# Reading a nanobody interface on an Smr domain-containing protein

Target, Smr domain-containing protein: MRKLIDPFTVMLPHIDLHGETTMTIEYLIDSFIRDNIKLENAKVVIIHGKGSGALKNKTHEILKHNRNVSKYYIDSLNDGQTIVEINLTKL

Starting nanobody, numbered sequentially: QVQLQESGGGLVQAGGSLRLSCAASGSISSLGRLGWYRQAPGKQRELVAVILITTTLYADSVKGRFTISRDNAKNTVYLQMDSLRPEDTAVYYCNAAENIYSGDRYWGQGTQVTVSS

Every structure here, and every gain, loss or tie in binding, is a computed estimate, not a measurement.

## The three CDR loops

The first variant carries p.Arg33Gly in CDR1, p.Leu57Gly in CDR2 and p.Ser102Gly in CDR3. In the starting design, Arg33 forms a salt bridge with the target's Glu20, Leu57 packs against its Thr24, and Ser102 lightly touches its His14 and Asp16. Does this trio give the target a stronger partner than the starting design?

Prediction: No, a far weaker one. The model finds no reliable placement for the variant. Glycine has no side chain to offer charge or packing, which probably hurts, but the three mutations are not separated. The starting design stays the current lead.

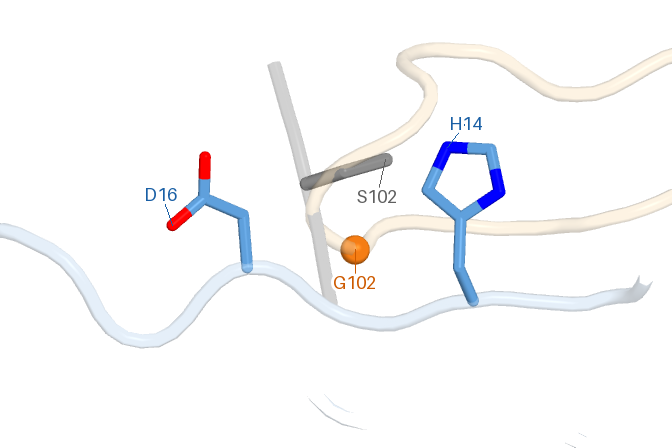
Close-up of p.Ser102Gly near the target's His14 and Asp16, with the old side chain gray, the new one orange and target residues blue. Dashes in these pictures mark polar contacts in a single prediction; a bond that most other predictions lack is treated as absent in the text.

Next comes p.Arg105Tyr in CDR3. Arg105 hydrogen-bonds to the backbone of the target's His18 and forms a salt bridge with Glu20. Is binding to the target enhanced by this variant?

Prediction: Yes, enhanced. Tyr105 keeps a hydrogen bond to Glu20 but gives up the salt bridge, and the whole pose shifts. The listed contacts do not explain the gain. Tyr105 joins the current lead.

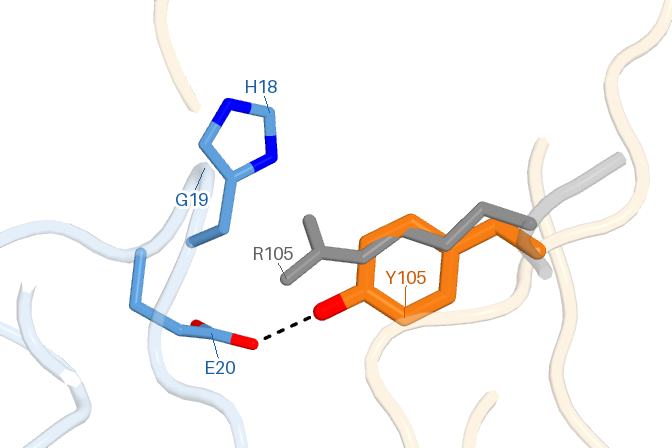
Close-up of p.Arg105Tyr with the target's His18, Gly19 and Glu20.

Another variant combines p.Arg33Gly in CDR1 with p.Gly103Tyr and p.Tyr105Arg in CDR3. In the current lead, Arg33 pairs with the target's Glu20, Tyr105 hydrogen-bonds to the same residue, and Gly103 only brushes Asp16. Does the combination strengthen how the binder holds onto the target?

Prediction: No, binding gets much weaker. No dependable pose emerges. Losing the charge at position 33 may contribute, but the variant cannot say which mutation does the damage. The current lead is unchanged.

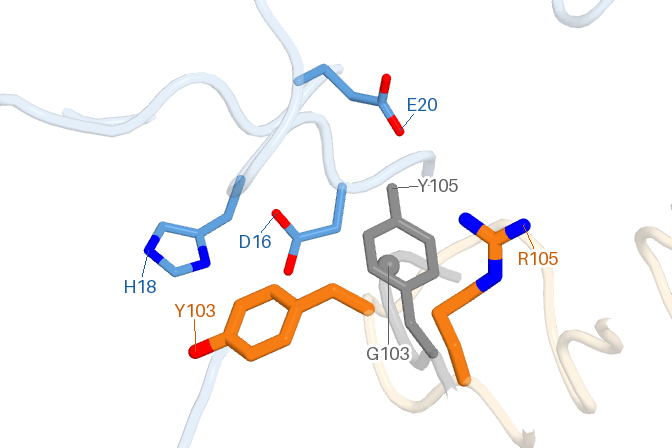
Close-up of p.Gly103Tyr and p.Tyr105Arg with the target's Asp16, His18 and Glu20.

## CDR2 and CDR3 at the target's helices

In CDR2, Ile53 makes only slight contact with the target's Tyr27. Does p.Ile53Arg reduce binding to the target?

Prediction: No, it increases it. Arg53 is modelled with a hydrogen bond to the target's Ser31 and a salt bridge to Asp35. The likely reason is that a positive side chain suits this acidic, polar spot better than a greasy one. Arg53 joins the current lead.

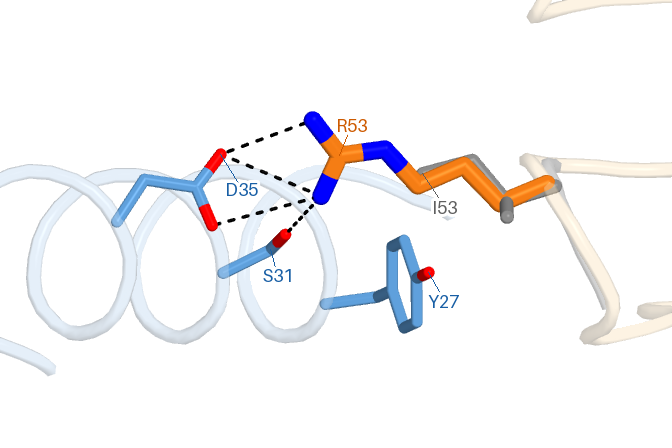
Close-up of p.Ile53Arg with the target's Tyr27, Ser31 and Asp35.

Now p.Tyr101Met and p.Tyr105Trp, both in CDR3. Tyr101 packs against the target's Ile15, Ser31, Phe32 and Asp35. Its side chain hydrogen-bonds to Ser31, Asp35 and the backbone of Ser31 and Phe32, while its own backbone bonds to that of Asp16. Tyr105 hydrogen-bonds to Glu20. Would this pair be a step backward for the binder?

Prediction: Yes, binding worsens greatly, and the model cannot place the variant with confidence. Methionine cannot replace the tyrosine's hydroxyl hydrogen bonds, a plausible cause, though p.Tyr105Trp may share the blame. The current lead stands.

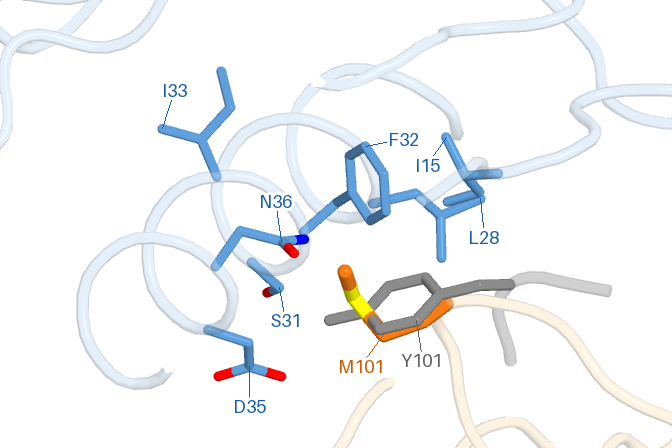
Close-up of p.Tyr101Met with the target's Ile15, Leu28, Ser31, Phe32, Ile33, Asp35 and Asn36.

Consider p.Leu52Ile and p.Leu57Phe in CDR2 with p.Tyr101Arg in CDR3. Leu52 packs against the target's Thr24, Tyr27 and Leu28, and its backbone hydrogen-bonds to Tyr27. Leu57 packs against Thr24, and Tyr101 holds the network just described. Does this set make the binder stick better to the target?

Prediction: No, it makes binding much worse. The interface is not confidently modelled, so there are no new contacts to read, and the three effects remain tangled. The current lead is kept.

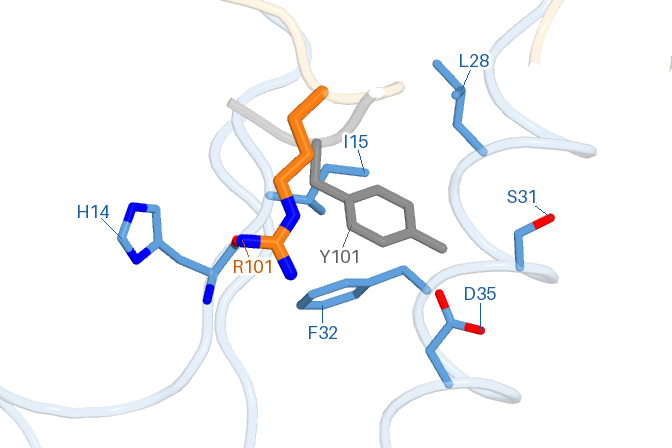
Close-up of p.Tyr101Arg with the target's His14, Ile15, Leu28, Ser31, Phe32 and Asp35.

What if Tyr101 changes alone, and only by losing its hydroxyl? Does p.Tyr101Phe give the target a stronger partner than the current lead?

Prediction: No, a far weaker one, again without a trustworthy pose. Phenylalanine keeps the aromatic ring, so the inference is that the hydroxyl's hydrogen bonds to the target matter a great deal. The current lead keeps Tyr101.

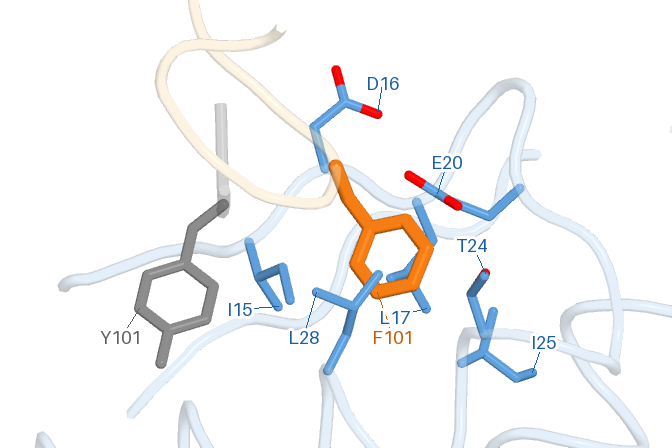
Close-up of p.Tyr101Phe, laid onto the earlier design's pose, with the target's Ile15, Asp16, Leu17, Glu20, Thr24, Ile25 and Leu28.

Thr55 in CDR2 packs against the target's Tyr27. Is binding to the target enhanced by the p.Thr55Tyr variant?

Prediction: No, strongly diminished. The model gives no firm placement. Tyrosine is much larger than threonine, so crowding is a reasonable guess, but no contacts are available to confirm it. Thr55 stays in the current lead.

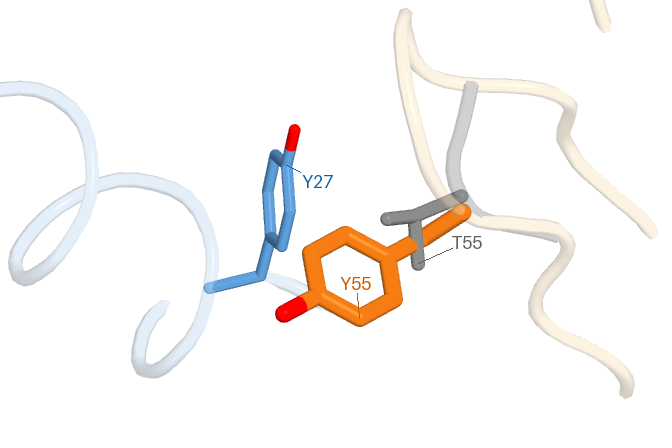
Close-up of p.Thr55Tyr, laid onto the earlier design's pose, with the target's Tyr27.

Back in CDR3, p.Tyr101Ile swaps the same tyrosine, with its packing and hydrogen bonds, for an aliphatic residue. Does it strengthen how the binder holds onto the target?

Prediction: No, binding gets much weaker, and the pose is unreliable. Isoleucine is greasy but has neither ring nor hydroxyl, so it probably cannot serve the polar part of this site. The current lead is unchanged.

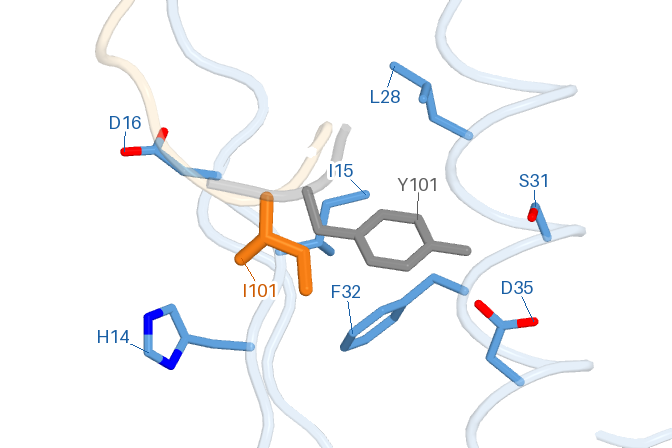
Close-up of p.Tyr101Ile, laid onto the earlier design's pose, with the target's His14, Ile15, Asp16, Leu28, Ser31, Phe32 and Asp35.

The p.Tyr101Arg mutation can also be tried by itself, putting a positive charge where Tyr101 meets the target's Ser31, Phe32 and Asp35. Does it reduce binding to the target?

Prediction: Yes, it reduces it severely, with no secure pose. Arginine can hydrogen-bond and could pair with an acid, but it lacks the aromatic ring; polarity alone is apparently not enough. The current lead stays put.

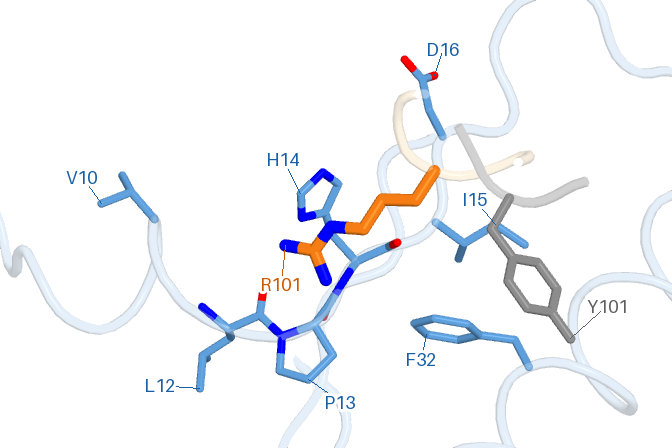
Close-up of p.Tyr101Arg alone, laid onto the earlier design's pose, with the target's Val10, Leu12, Pro13, His14, Ile15, Asp16 and Phe32.

## Further along CDR2 and CDR3

This variant joins p.Thr54Glu in CDR2 to p.Ser102Thr and p.Gly103Asn in CDR3. Thr54 has no lasting contact with the target, while Ser102 and Gly103 each graze Asp16. Would the trio be a step backward for this binder?

Prediction: No, a step forward. Yet the modelled contacts hardly change: Glu54 and Thr102 have no stable contact, and Asn103 lightly meets the target's Asp16 and His18. They do not explain the gain, nor which mutation brings it. All three enter the current lead.

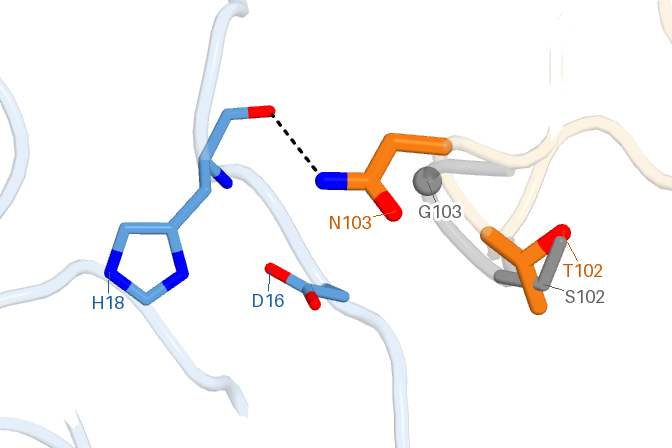
Close-up of p.Gly103Asn and p.Ser102Thr with the target's Asp16 and His18.

Take p.Arg53Asp in CDR2 with p.Asn103Thr in CDR3. Arg53 hydrogen-bonds to the target's Ser31 and pairs with Asp35; Asn103 has its light contact with Asp16 and His18. Does this pair make the binder stick better to the target?

Prediction: No, it makes binding worse. Asp53 merely skims Tyr27, Thr103 touches only Asp16, and Tyr101 loses its backbone bond to Asp16. A negative charge facing Asp35 is a likely handicap, though the mutations came together. The current lead retains Arg53 and Asn103.

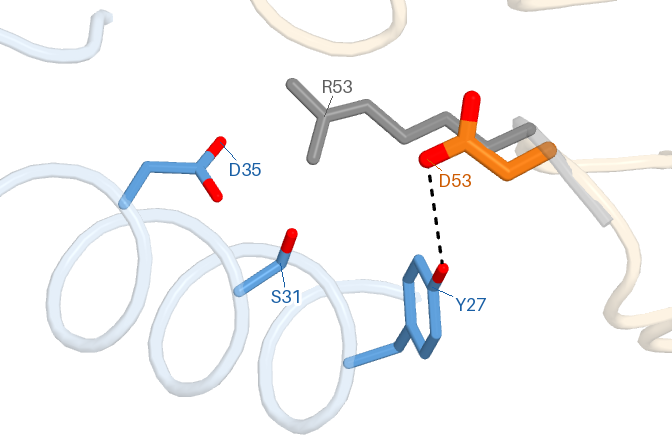
Close-up of p.Arg53Asp with the target's Tyr27, Ser31 and Asp35.

Tyr105 in CDR3 hydrogen-bonds to the target's Glu20. Does p.Tyr105Gly give the target a stronger partner than the current lead?

Prediction: No, a weaker one. Gly105 makes no stable contact, and extra packing of Tyr101 on the target's Leu28 does not make up for it. Losing the polar side chain that meets Glu20 is the probable cause. Tyr105 remains in the current lead.

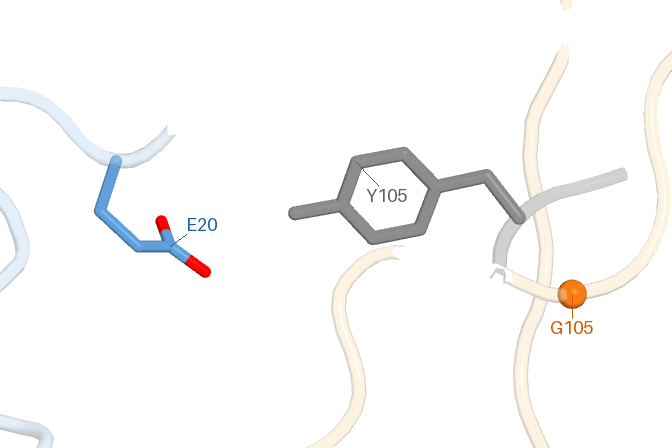
Close-up of p.Tyr105Gly with the target's Glu20.

In CDR2, Leu52 packs against the target's Thr24, Tyr27 and Leu28, with its backbone bonded to Tyr27. Is binding to the target enhanced by the p.Leu52Phe variant?

Prediction: No, diminished. Phe52 is modelled with the very same contacts, so they cannot account for the loss. The current lead keeps Leu52.

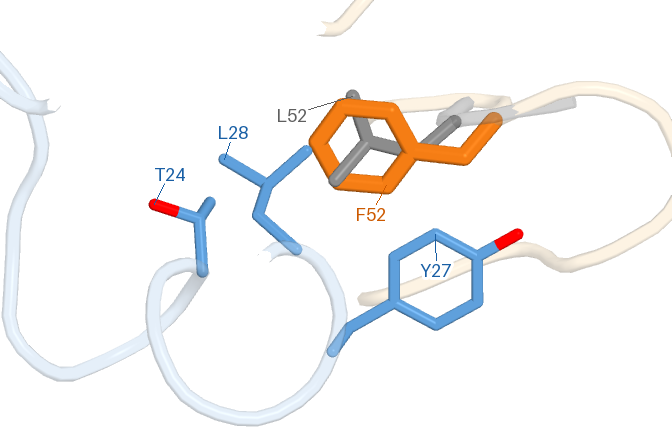
Close-up of p.Leu52Phe with the target's Thr24, Tyr27 and Leu28.

## Around Glu20 and Met23

Arg33 in CDR1 forms a salt bridge with the target's Glu20. Does p.Arg33Lys, which preserves the positive charge, strengthen how the binder holds onto the target?

Prediction: No, binding gets weaker. Lys33 keeps the salt bridge and Asn103 now packs against His18, but Leu52 loses its packing on Thr24. That lost packing may explain the drop. The current lead retains Arg33.

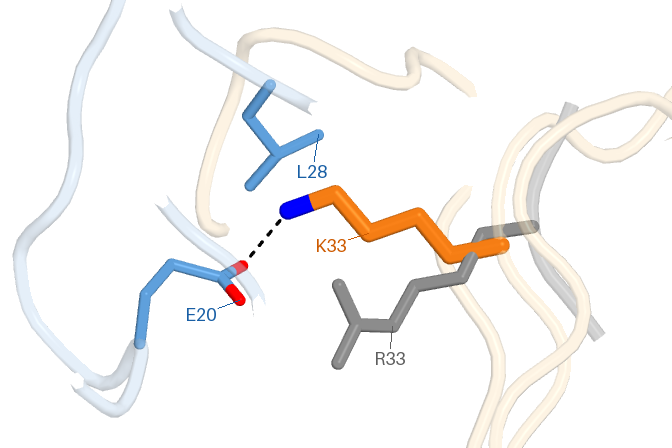
Close-up of p.Arg33Lys with the target's Glu20 and Leu28.

At the same position, p.Arg33Tyr replaces the charge with an aromatic ring. Does it reduce binding to the target?

Prediction: Yes, it reduces it. Tyr33 has only faint contact with Glu20 and Thr24, although Asn103 gains packing on His18. An uncharged side chain cannot form the salt bridge to Glu20, the likely weakness. Arg33 stays in the current lead.

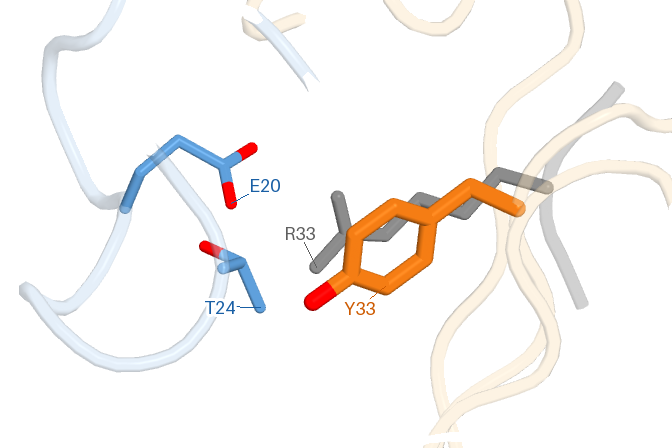
Close-up of p.Arg33Tyr with the target's Glu20 and Thr24.

One more variant pairs p.Tyr58Ile in CDR2 with p.Tyr105Arg in CDR3. Tyr58 slightly touches the target's Met23, and Tyr105 hydrogen-bonds to Glu20. Would this pair be a step backward for this binder?

Prediction: No, a step forward. Ile58 still only touches Met23, while Arg105 forms a salt bridge with Glu20. Opposite charges offer a plausible reason, but the two mutations are not separated, and the reverse swap at 105 was favored in the starting design. Both are carried forward.

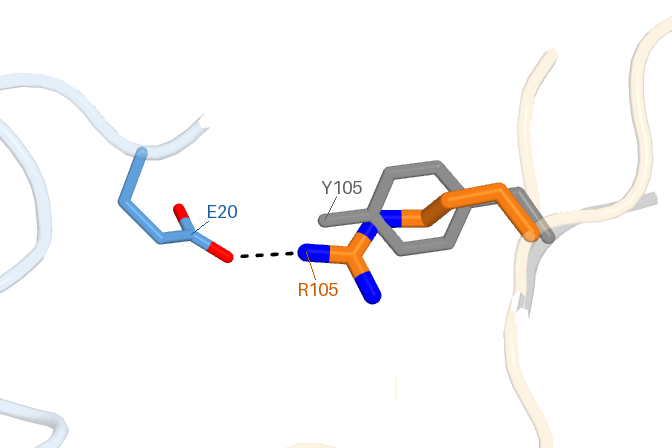
Close-up of p.Tyr105Arg with the target's Glu20.

This last lead is the overall best, predicted to be far better than the starting design: QVQLQESGGGLVQAGGSLRLSCAASGSISSLGRLGWYRQAPGKQRELVAVILRETTLIADSVKGRFTISRDNAKNTVYLQMDSLRPEDTAVYYCNAAENIYTNDRYWGQGTQVTVSS

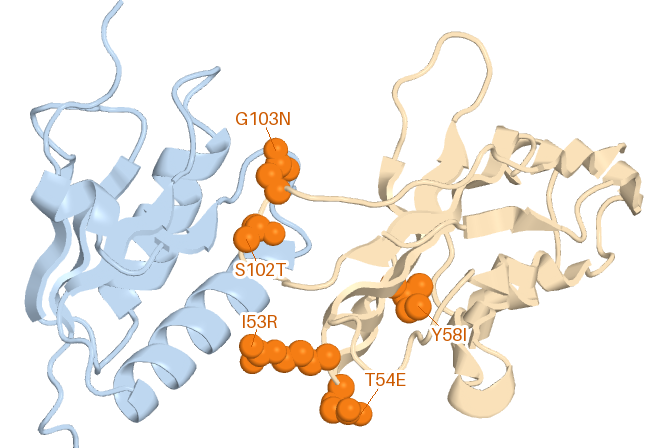
The whole final complex, with the target pale blue, the binder pale orange and the side chains that differ from the start as orange spheres.

## What this target wants from a binder

The predictions favor a tyrosine at 101, which meets the target's Ile15, Asp16, Ser31, Phe32 and Asp35. Phenylalanine, isoleucine and arginine each fail badly there alone, so the site seems to need ring and hydroxyl together.

Near the target's acids, they favor positive charge. Arg53 reaches Ser31 and Asp35; avoid aspartate there, with the caution that it was tried only alongside another mutation. Arg33 serves Glu20 better than lysine or tyrosine. Position 105 also meets Glu20, but its preference depends on context: tyrosine and arginine each appear in improved designs, while glycine is a poor choice.

Around Thr24, Tyr27 and Leu28, they favor fitted, modest side chains: Leu52 over phenylalanine, and Thr55 over bulky tyrosine. Leu57 packs on Thr24, but its replacements were never tested alone.

Glu54, Ile58, Thr102 and Asn103 arrived in improved combinations, so their separate worth remains open.